# Mutating a nanobody against a DUF1311 domain-containing protein

The target was a DUF1311 domain-containing protein from Rhodobacterales.

Target sequence: MKGLWAVLLLIVPMPAVAQEWDCTDFAALPQQGINACLAEEYARVDAELNAVYQSVLADAQGAMPDLIRTAQRAWIPFRDAACEAEAEFMRGAPAEAALRLSCLIRLTETRTDELGYLDHGE

Starting nanobody, numbered sequentially along the chain: QVQLVESGGGLVQAGGSLRLSCAASGFTSFIIDRGWYRQAPGKEREFVAAISIIIDSPYYADSVKGRFTISRDNAKNTVYLQMNSLKPEDTAVYYCAVSRYVGGMRERDVDYWGQGTQVTVSS

Backbone model:
Amino acid sequence: MKGLWAVLLLIVPMPAVAQEWDCTDFAALPQQGINACLAEEYARVDAELNAVYQSVLADAQGAMPDLIRTAQRAWIPFRDAACEAEAEFMRGAPAEAALRLSCLIRLTETRTDELGYLDHGE
Amino acid sequence: QVQLVESGGGLVQAGGSLRLSCAASGFTSFIIDRGWYRQAPGKEREFVAAISIIIDSPYYADSVKGRFTISRDNAKNTVYLQMNSLKPEDTAVYYCAVSRYVGGMRERDVDYWGQGTQVTVSS
């Protein structure tokens, strides 16, 4: 009977009461913690892209709003497809989500910078 | 921010071995890829090896594959480069490098660099 309790302890660290991961040192985190921290960072980075996109659209004149919208609509499926390809290296593993999120963060930060430059490059 | 402290460089004869170390300190959140670049006199800086906290397999430049091995010690926040079968063309300043992204060891995507350690391979 005692061995059955030891097996239960190996299955799951403490489930799901709003676990707040310490995102200050990724090397110290289990994969679940890495995934959670990256998901939080992607939400922040995605919100920043949306804010910059709306600001650039509001300031744009002439043909620029339609050109910017067209470019963004093409960029979204590219982002998703590119990040699916990167995540394939860890398909079916818990690290798959981390690979996808790392790619999404990178491409989204890059796109935010590109949109900010667009007003100066016109 | 992040500080990278390199050690283990020096002078070695061809065919010899060296082990480089890079200890990271400071705010190391979101550091995903860690690795090494090198720069020989008069040449552009080039990628050597990297390891990710996410990907099981390290990755290497073709010129060092089979001779160099990258590994990590997460408890010490340290990455190692074991360099075996050294050749005179391996002579360079070796730089520790880190990135917030998987596959982010392209030079322009490196977020932090070490100061470099000299490796000299005499023939």
């Amino acid at each position: 009977m005692k061995g059955l309790w030891a097996v239960l302890l190996l299955i799951v660290p403490m489930p799901a009461v709003a676990q707040e991961w310490d995102c200050t040192d990724f090397a110290a985190l289990p994969q679940q913690g890495i995934n959670a921290c990256l998901a939080e960072e992607y939400a922040r980075v995605d919100a920043e892209l949306n804010a910059v996109y709306q600001s650039v659209l509001a300031d744009a004149q002439g043909a620029m709003p339609d050109l910017i919208r067209t470019a963004q609509r093409a960029w979204i499926p590219f982002r998703d497809a590119a990040c699916e390809a990167e995540a394939e290296f860890m398909r079916g593993a818990p690290a798959e989500a981390a690979l996808r999120l790392s790619c999404l963060i990178r491409l989204t930060e890059t796109r935010t910078d590109e949109l900010g430059y667009l007003d100066h490059g016109e | 921010q992040v500080q990278l402290v390199e050690s283990g460089g020096g002078l070695v004869q061809a065919g010899g071995s060296l082990r480089l170390s890079c200890a990271a300190s400071g705010f190391t959140s979101f550091i995903i890829d860690r690795g090494w670049y090198r720069q020989a006199p008069g040449k552009e800086r080039e990628f050597v090896a990297a390891i990710s906290i996410i990907i099981d397999s390290p990755y290497y430049a073709d010129s060092v594959k089979g001779r160099f091995t990258i590994s990590r010690d997460n408890a010490k926040n340290t990455v190692y480069l074991q360099m075996n079968s050294l050749k005179p063309e391996d002579t360079a300043v070796y730089y520790c490098a880190v990135s917030r992204y998987v596959g982010g060891m392209r030079e322009r995507d490196v977020d932090y660099w070490g100061q470099g350690t000299q490796v000299t391979v005499s023939s």

Every structure and binding outcome described here was predicted by computer rather than measured.

## The CDR3 aromatics and CDR1

The first variant was Phe27→Ile/Val102→Tyr. The binder's Phe27, in CDR1, had no consistent contact with the target, while Val102, in CDR3, lay against target Leu99 and Ser102 and hydrogen-bonded to that serine through its backbone. What the pair did, basically, was boost predicted binding, and this variant became the incumbent.

Ile27 still had no steady partner. Tyr102 kept the backbone hydrogen bond and the Leu99 contact and also reached target Phe89, while binder Ile55 picked up target Met90. The larger ring probably covered this hydrophobic patch better, though the variant could not separate the two mutations.

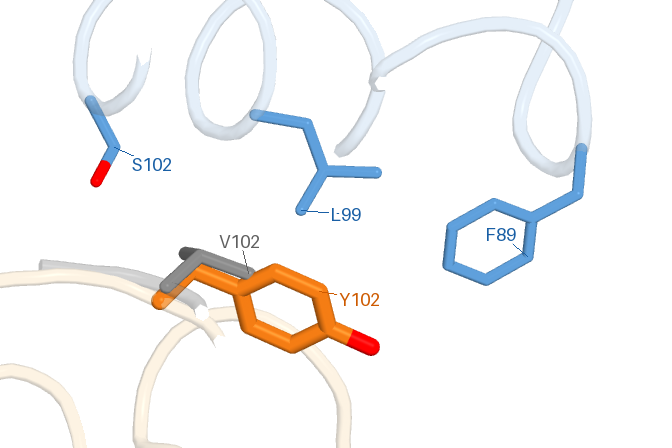
Val102→Tyr, with the old side chain in gray, the new one in orange, and target Phe89, Leu99 and Ser102 in blue. These views use one predicted model apiece and draw its polar contacts as dashes; a bond that most other predictions lack is treated as absent in the text.

Next came Thr28→Ser/Tyr101→Ile. Binder Thr28 only grazed target Thr24 and Asp25, whereas Tyr101 rested on target Arg106 and hydrogen-bonded to Glu109. There was reason to expect much weaker binding from this pair, so the incumbent stayed. The variant could not be placed reliably on the target. Isoleucine has neither a flat ring to lay against an arginine nor a hydroxyl for a carboxylate, which made position 101 the likelier culprit without clearing Ser28.

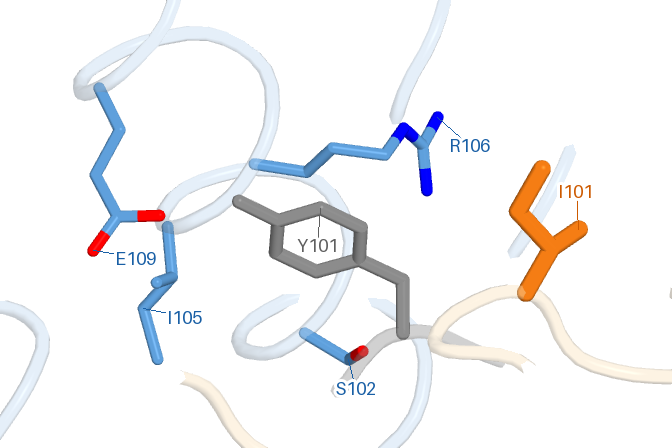
Tyr101→Ile, shown with target Ser102, Ile105, Arg106 and Glu109.

## CDR1 and CDR2 around target Phe26

Phe30→His/Ile53→Tyr changed two binder residues that shared target Phe26. Phe30, in CDR1, also touched target Glu41, and Ile53, in CDR2, also touched target Ala27. The takeaway was that predicted binding deteriorated sharply against the incumbent, and neither mutation was kept. No trustworthy complex emerged to inspect. Histidine is more polar than phenylalanine and tyrosine is bulkier than isoleucine, so either might have spoiled the fit around the target's ring.

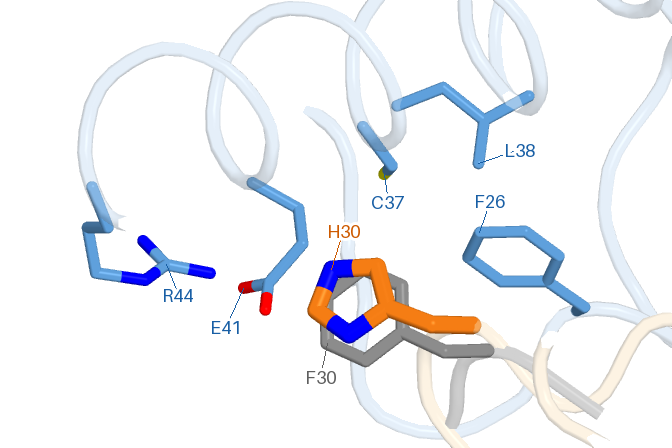
Phe30→His, shown with target Phe26, Cys37, Leu38, Glu41 and Arg44.

## The Phe89 patch and Glu109 of the target

In Ile55→Met/Tyr101→Gly, the CDR2 isoleucine had been nestled against target Phe89, Met90 and Leu99, and the tyrosine had held target Arg106 and Glu109. This variant was predicted to be a far weaker binder than the incumbent and was dropped. Its position on the target was uncertain. Glycine removed the whole tyrosine side chain and probably loosened CDR3, which could have masked any effect of the methionine.

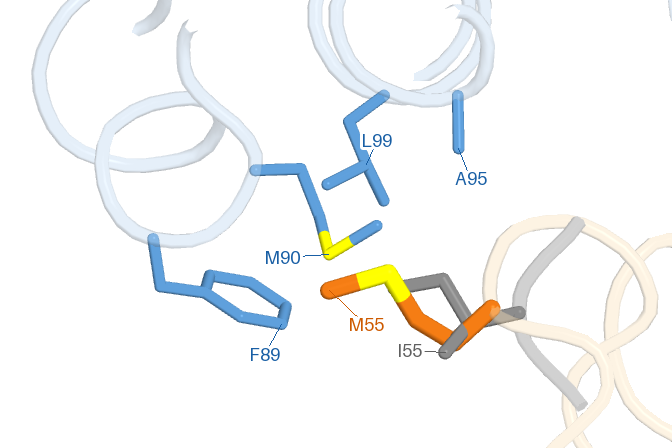
Ile55→Met, with the variant laid onto the earlier design's pose beside target Phe89, Met90, Ala95 and Leu99.

Arg100→Glu/Tyr101→Trp altered both binder residues that engaged target Glu109, the arginine through a salt bridge and the tyrosine through a hydrogen bond. The computed verdict on the pair was probably a much worse binder, and the incumbent stood. No convincing binding mode was found. Glutamate would have set one negative charge against another, and tryptophan, though aromatic, is larger than tyrosine and lacks its hydroxyl. Either change might have been enough.

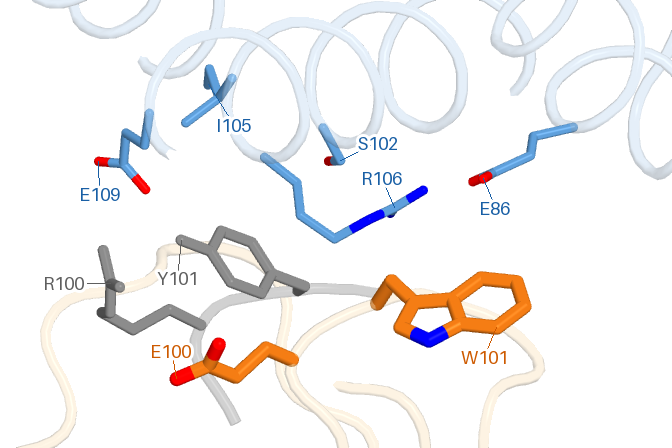
Tyr101→Trp and Arg100→Glu, shown with target Glu86, Ser102, Ile105, Arg106 and Glu109.

## Hydrophobic and aromatic contacts across the loops

Phe30→Ile/Ile55→Leu replaced the binder ring that lay on target Phe26 and Glu41, along with the side chain on target Phe89, Met90 and Leu99. What these mutations did, in essence, was leave predicted binding about where it was, and they were not carried forward.

Ile30 kept target Phe26 but not Glu41, Leu55 kept target Phe89 and Met90 but not Leu99, and binder Ser29 no longer leaned on target Thr24. Both positions seemed to accept another hydrophobic side chain, although a gain at one could have cancelled a loss at the other.

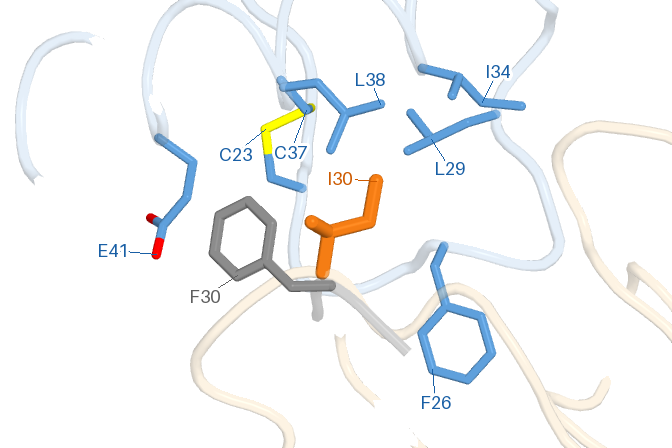
Phe30→Ile, shown with target Cys23, Phe26, Leu29, Ile34, Cys37, Leu38 and Glu41.

Ile54→Met/Tyr101→Leu combined a change at the CDR2 residue touching target Ala98 and Leu99 with another at the tyrosine on target Arg106 and Glu109. There was reason to expect that this made binding far weaker than the incumbent's, and it was set aside. The prediction offered no dependable geometry. As with isoleucine earlier, hydrophobic bulk alone apparently did not replace the tyrosine, but the share due to Met54 remained unknown.

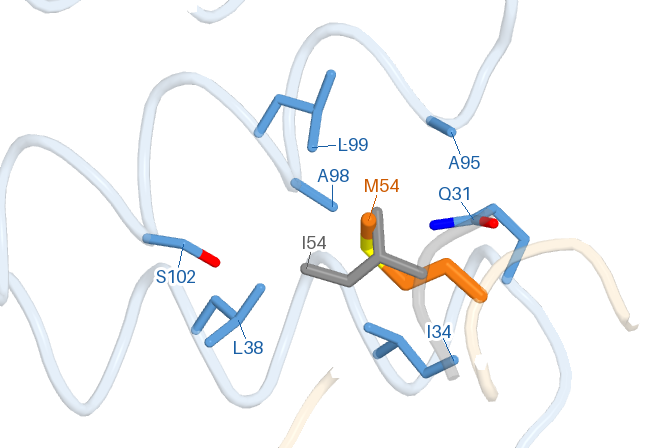
Ile54→Met, shown with target Gln31, Ile34, Leu38, Ala95, Ala98, Leu99 and Ser102.

Phe30→Ser/Arg34→Asp lay wholly within CDR1, where Phe30 contacted target Phe26 and Glu41 and Arg34 just brushed target Ala27. The upshot was a steep fall in predicted binding, leaving the incumbent in place. The new contacts could not be read with any confidence. A small polar residue and an acid plausibly made poor partners for the largely nonpolar surface around target Phe26.

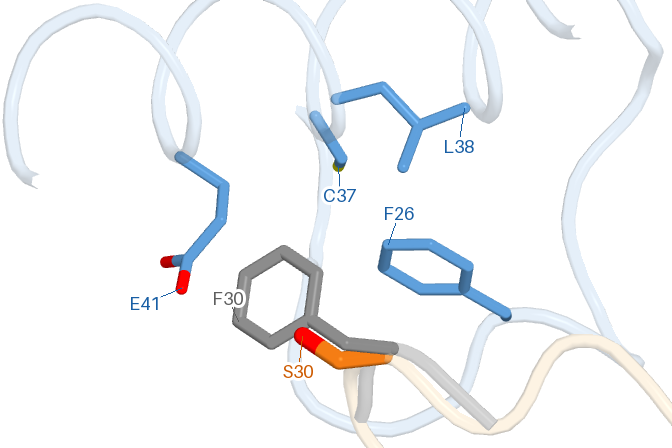
Phe30→Ser, shown with target Phe26, Cys37, Leu38 and Glu41.

Tyr101→Pro was a single mutation of the binder residue that lay along target Arg106 and hydrogen-bonded to Glu109. The proline variant was modelled as a much weaker binder than the incumbent and was discarded. It had no well-defined place on the target. Here the loss belonged to position 101 alone, although proline also restricts the backbone, so a distorted loop could have added to the cost of the missing ring and hydroxyl.

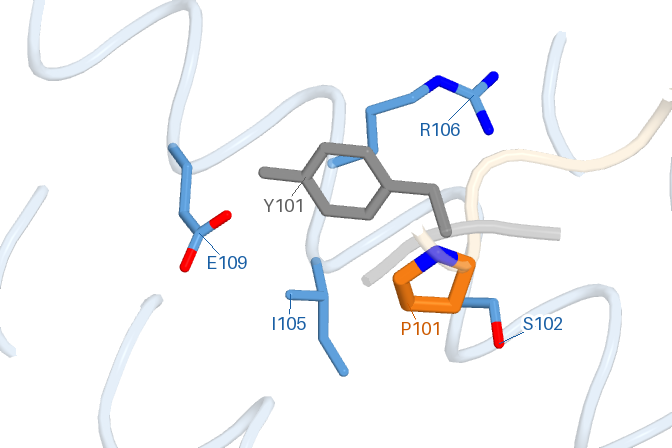
Tyr101→Pro, shown with target Ser102, Ile105, Arg106 and Glu109.

Phe30→Ile/Arg34→Met returned to the CDR1 phenylalanine on target Phe26 and Glu41 and the arginine that skimmed target Ala27. The prediction marked this pair as probably a far better binder, and it became the new incumbent.

The loop's contacts were rearranged. Ile30 now sat against target Leu29, Ile34 and Cys37, while binder Met34, Ile27 and Ile31 all gathered on target Phe26, with Ile27 also reaching Thr24. In exchange, binder Ser29 stopped packing against target Thr24, binder Ile32 left Phe26, and framework Asn74 lost its hydrogen bond to the backbone of target Ala27.

The likely gain was a fuller hydrophobic enclosure of target Phe26. Ile30 had brought no net benefit alongside Leu55, which pointed toward Met34 or the combination, but neither mutation was tried alone.

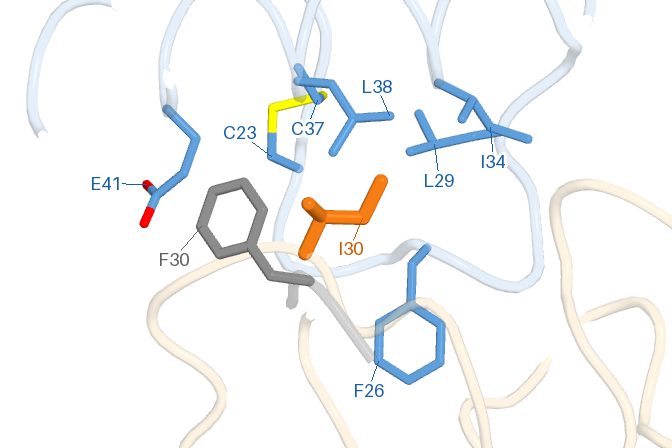
Phe30→Ile, shown among target Cys23, Phe26, Leu29, Ile34, Cys37, Leu38 and Glu41.

## CDR3 against the target helices

Arg100→Ser changed a binder arginine that by now formed salt bridges with both Glu41 and Glu109 of the target. What it did, quite simply, was cut predicted binding severely, so the arginine stayed. The variant settled into no credible complex. Serine is short and neutral and could hardly have spanned two carboxylates. Together with the earlier glutamate variant, this suggested a need for a long, positively charged side chain.

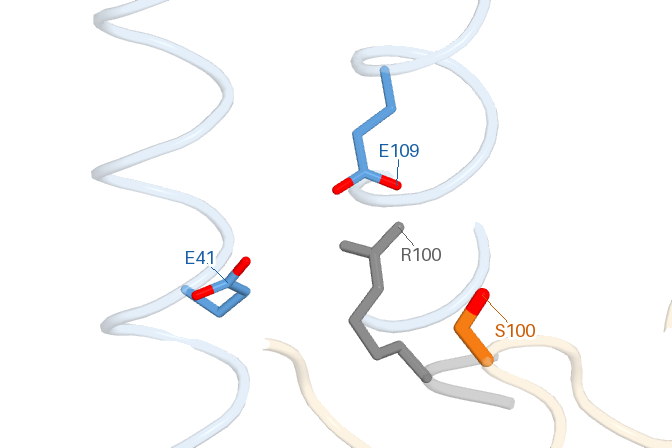
Arg100→Ser, shown with target Glu41 and Glu109.

Ile55→Trp/Tyr101→Gly followed. Binder Ile55 still touched target Phe89, Met90 and Leu99, and Tyr101 now lay against target Ile105, Arg106 and Glu109 with its hydrogen bond intact. There was reason to expect far weaker binding, and the incumbent was retained. Again the nanobody could not be positioned reliably. Tryptophan might have crowded the patch, but losing the tyrosine could have explained the result unaided, so little was learned about position 55.

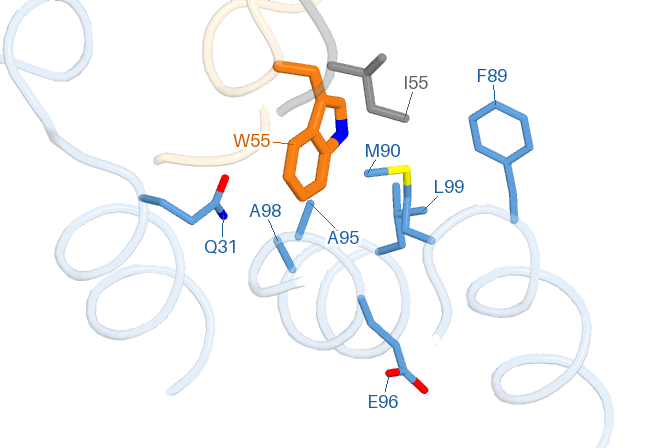
Ile55→Trp, with the variant laid onto the earlier design's pose beside target Gln31, Phe89, Met90, Ala95, Glu96, Ala98 and Leu99.

Asp111→Ala changed a CDR3 residue with no persistent contact to the target. The takeaway here was that predicted binding improved, and the variant took over as incumbent. Ala111 made no steady contact either. The one addition was binder Tyr102 against target Phe89, a contact seen earlier that had apparently faded in between. The contacts did not really explain the gain. Removing a negative charge may have helped near the target's glutamates, or it may have shifted the loop's preferred shape.

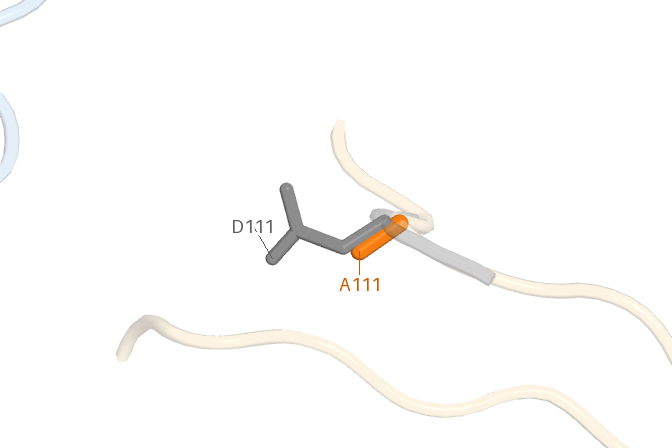
Asp111→Ala, with no target residue near enough to be drawn.

Tyr101→Met altered only the binder residue that covered target Ile105, Arg106 and Glu109 and hydrogen-bonded to the glutamate. The methionine variant was computed to be a much weaker binder than the incumbent and was not kept. No reliable arrangement of the two chains emerged. Because methionine imposes none of the backbone peculiarities of proline or glycine, this was cleaner evidence that the tyrosine side chain itself mattered, though it did not distinguish ring from hydroxyl.

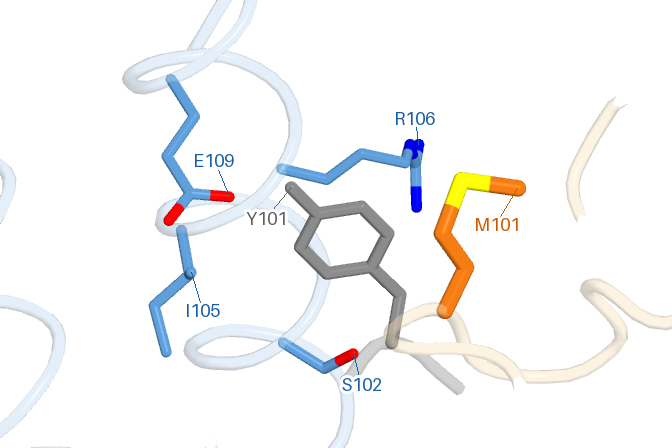
Tyr101→Met, shown with target Ser102, Ile105, Arg106 and Glu109.

Tyr102→Val restored the binder's starting residue where the tyrosine touched target Phe89 and Leu99 and made a backbone hydrogen bond to target Ser102. The computed verdict on the reversion was probably a far worse binder, so the tyrosine remained.

Val102 kept the hydrogen bond and lay against target Leu99 and Ser102 but fell short of Phe89. Elsewhere, binder Ile30 lost target Leu29, binder Ile54 lost target Leu99, and binder Ile55 lost target Phe89. This variant isolated the value of Tyr102, at least in this background, and suggested that its ring helped to seat the other loops as well.

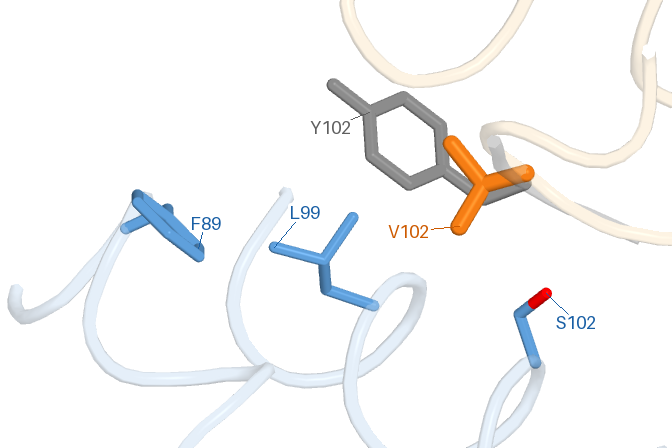
Tyr102→Val, shown with target Phe89, Leu99 and Ser102.

## The whole interface

The best design carried Phe27→Ile/Phe30→Ile/Arg34→Met/Val102→Tyr/Asp111→Ala. It was predicted to bind far better than the starting nanobody, and its interface was modelled with confidence.

Final sequence: QVQLVESGGGLVQAGGSLRLSCAASGITSIIIDMGWYRQAPGKEREFVAAISIIIDSPYYADSVKGRFTISRDNAKNTVYLQMNSLKPEDTAVYYCAVSRYYGGMRERDVAYWGQGTQVTVSS

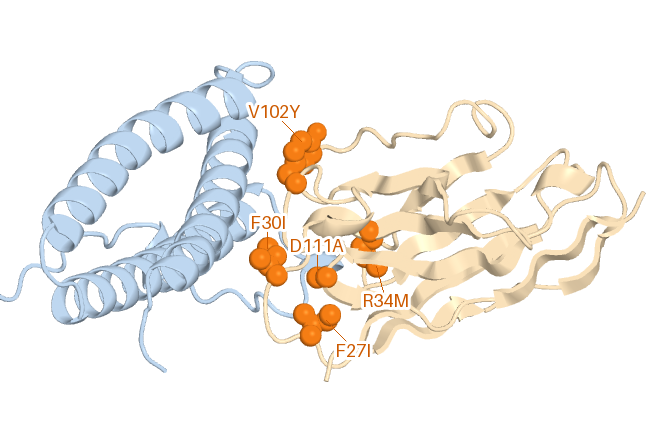
The whole final complex, with the target in pale blue, the binder in pale orange, and side chains that differ from the start as orange spheres.

The predictions favored a binder that paired two hydrophobic patches with a polar anchor. At the first patch, binder Ile27, Ile31, Met34 and Ile53 surrounded target Phe26, while binder Ile30 and Ile32 extended the cover over target Leu29, Ile34, Cys37 and Leu38. Framework Arg72 and Asn77 added hydrogen bonds to the nearby target backbone. At the second, binder Ile54, Ile55 and Tyr102 together covered target Phe89, Met90, Ala98 and Leu99.

The firmest preferences, each backed by a single mutation, lay in CDR3. They were a long positive side chain at 100 for target Glu41 and Glu109, a tyrosine at 101 to lie along the helix and hydrogen-bond to Glu109, and an aromatic at 102 large enough to reach target Phe89. Alanine was also preferred to aspartate at 111, for reasons that stayed unclear.

The predictions argued against removing the charge of binder Arg100, shrinking Tyr102, or making any of the replacements tried for Tyr101. Less certainly, because those mutations came in pairs, they disfavored polar or acidic replacements at binder positions 30 and 34, where nonpolar isoleucine and methionine together fared best.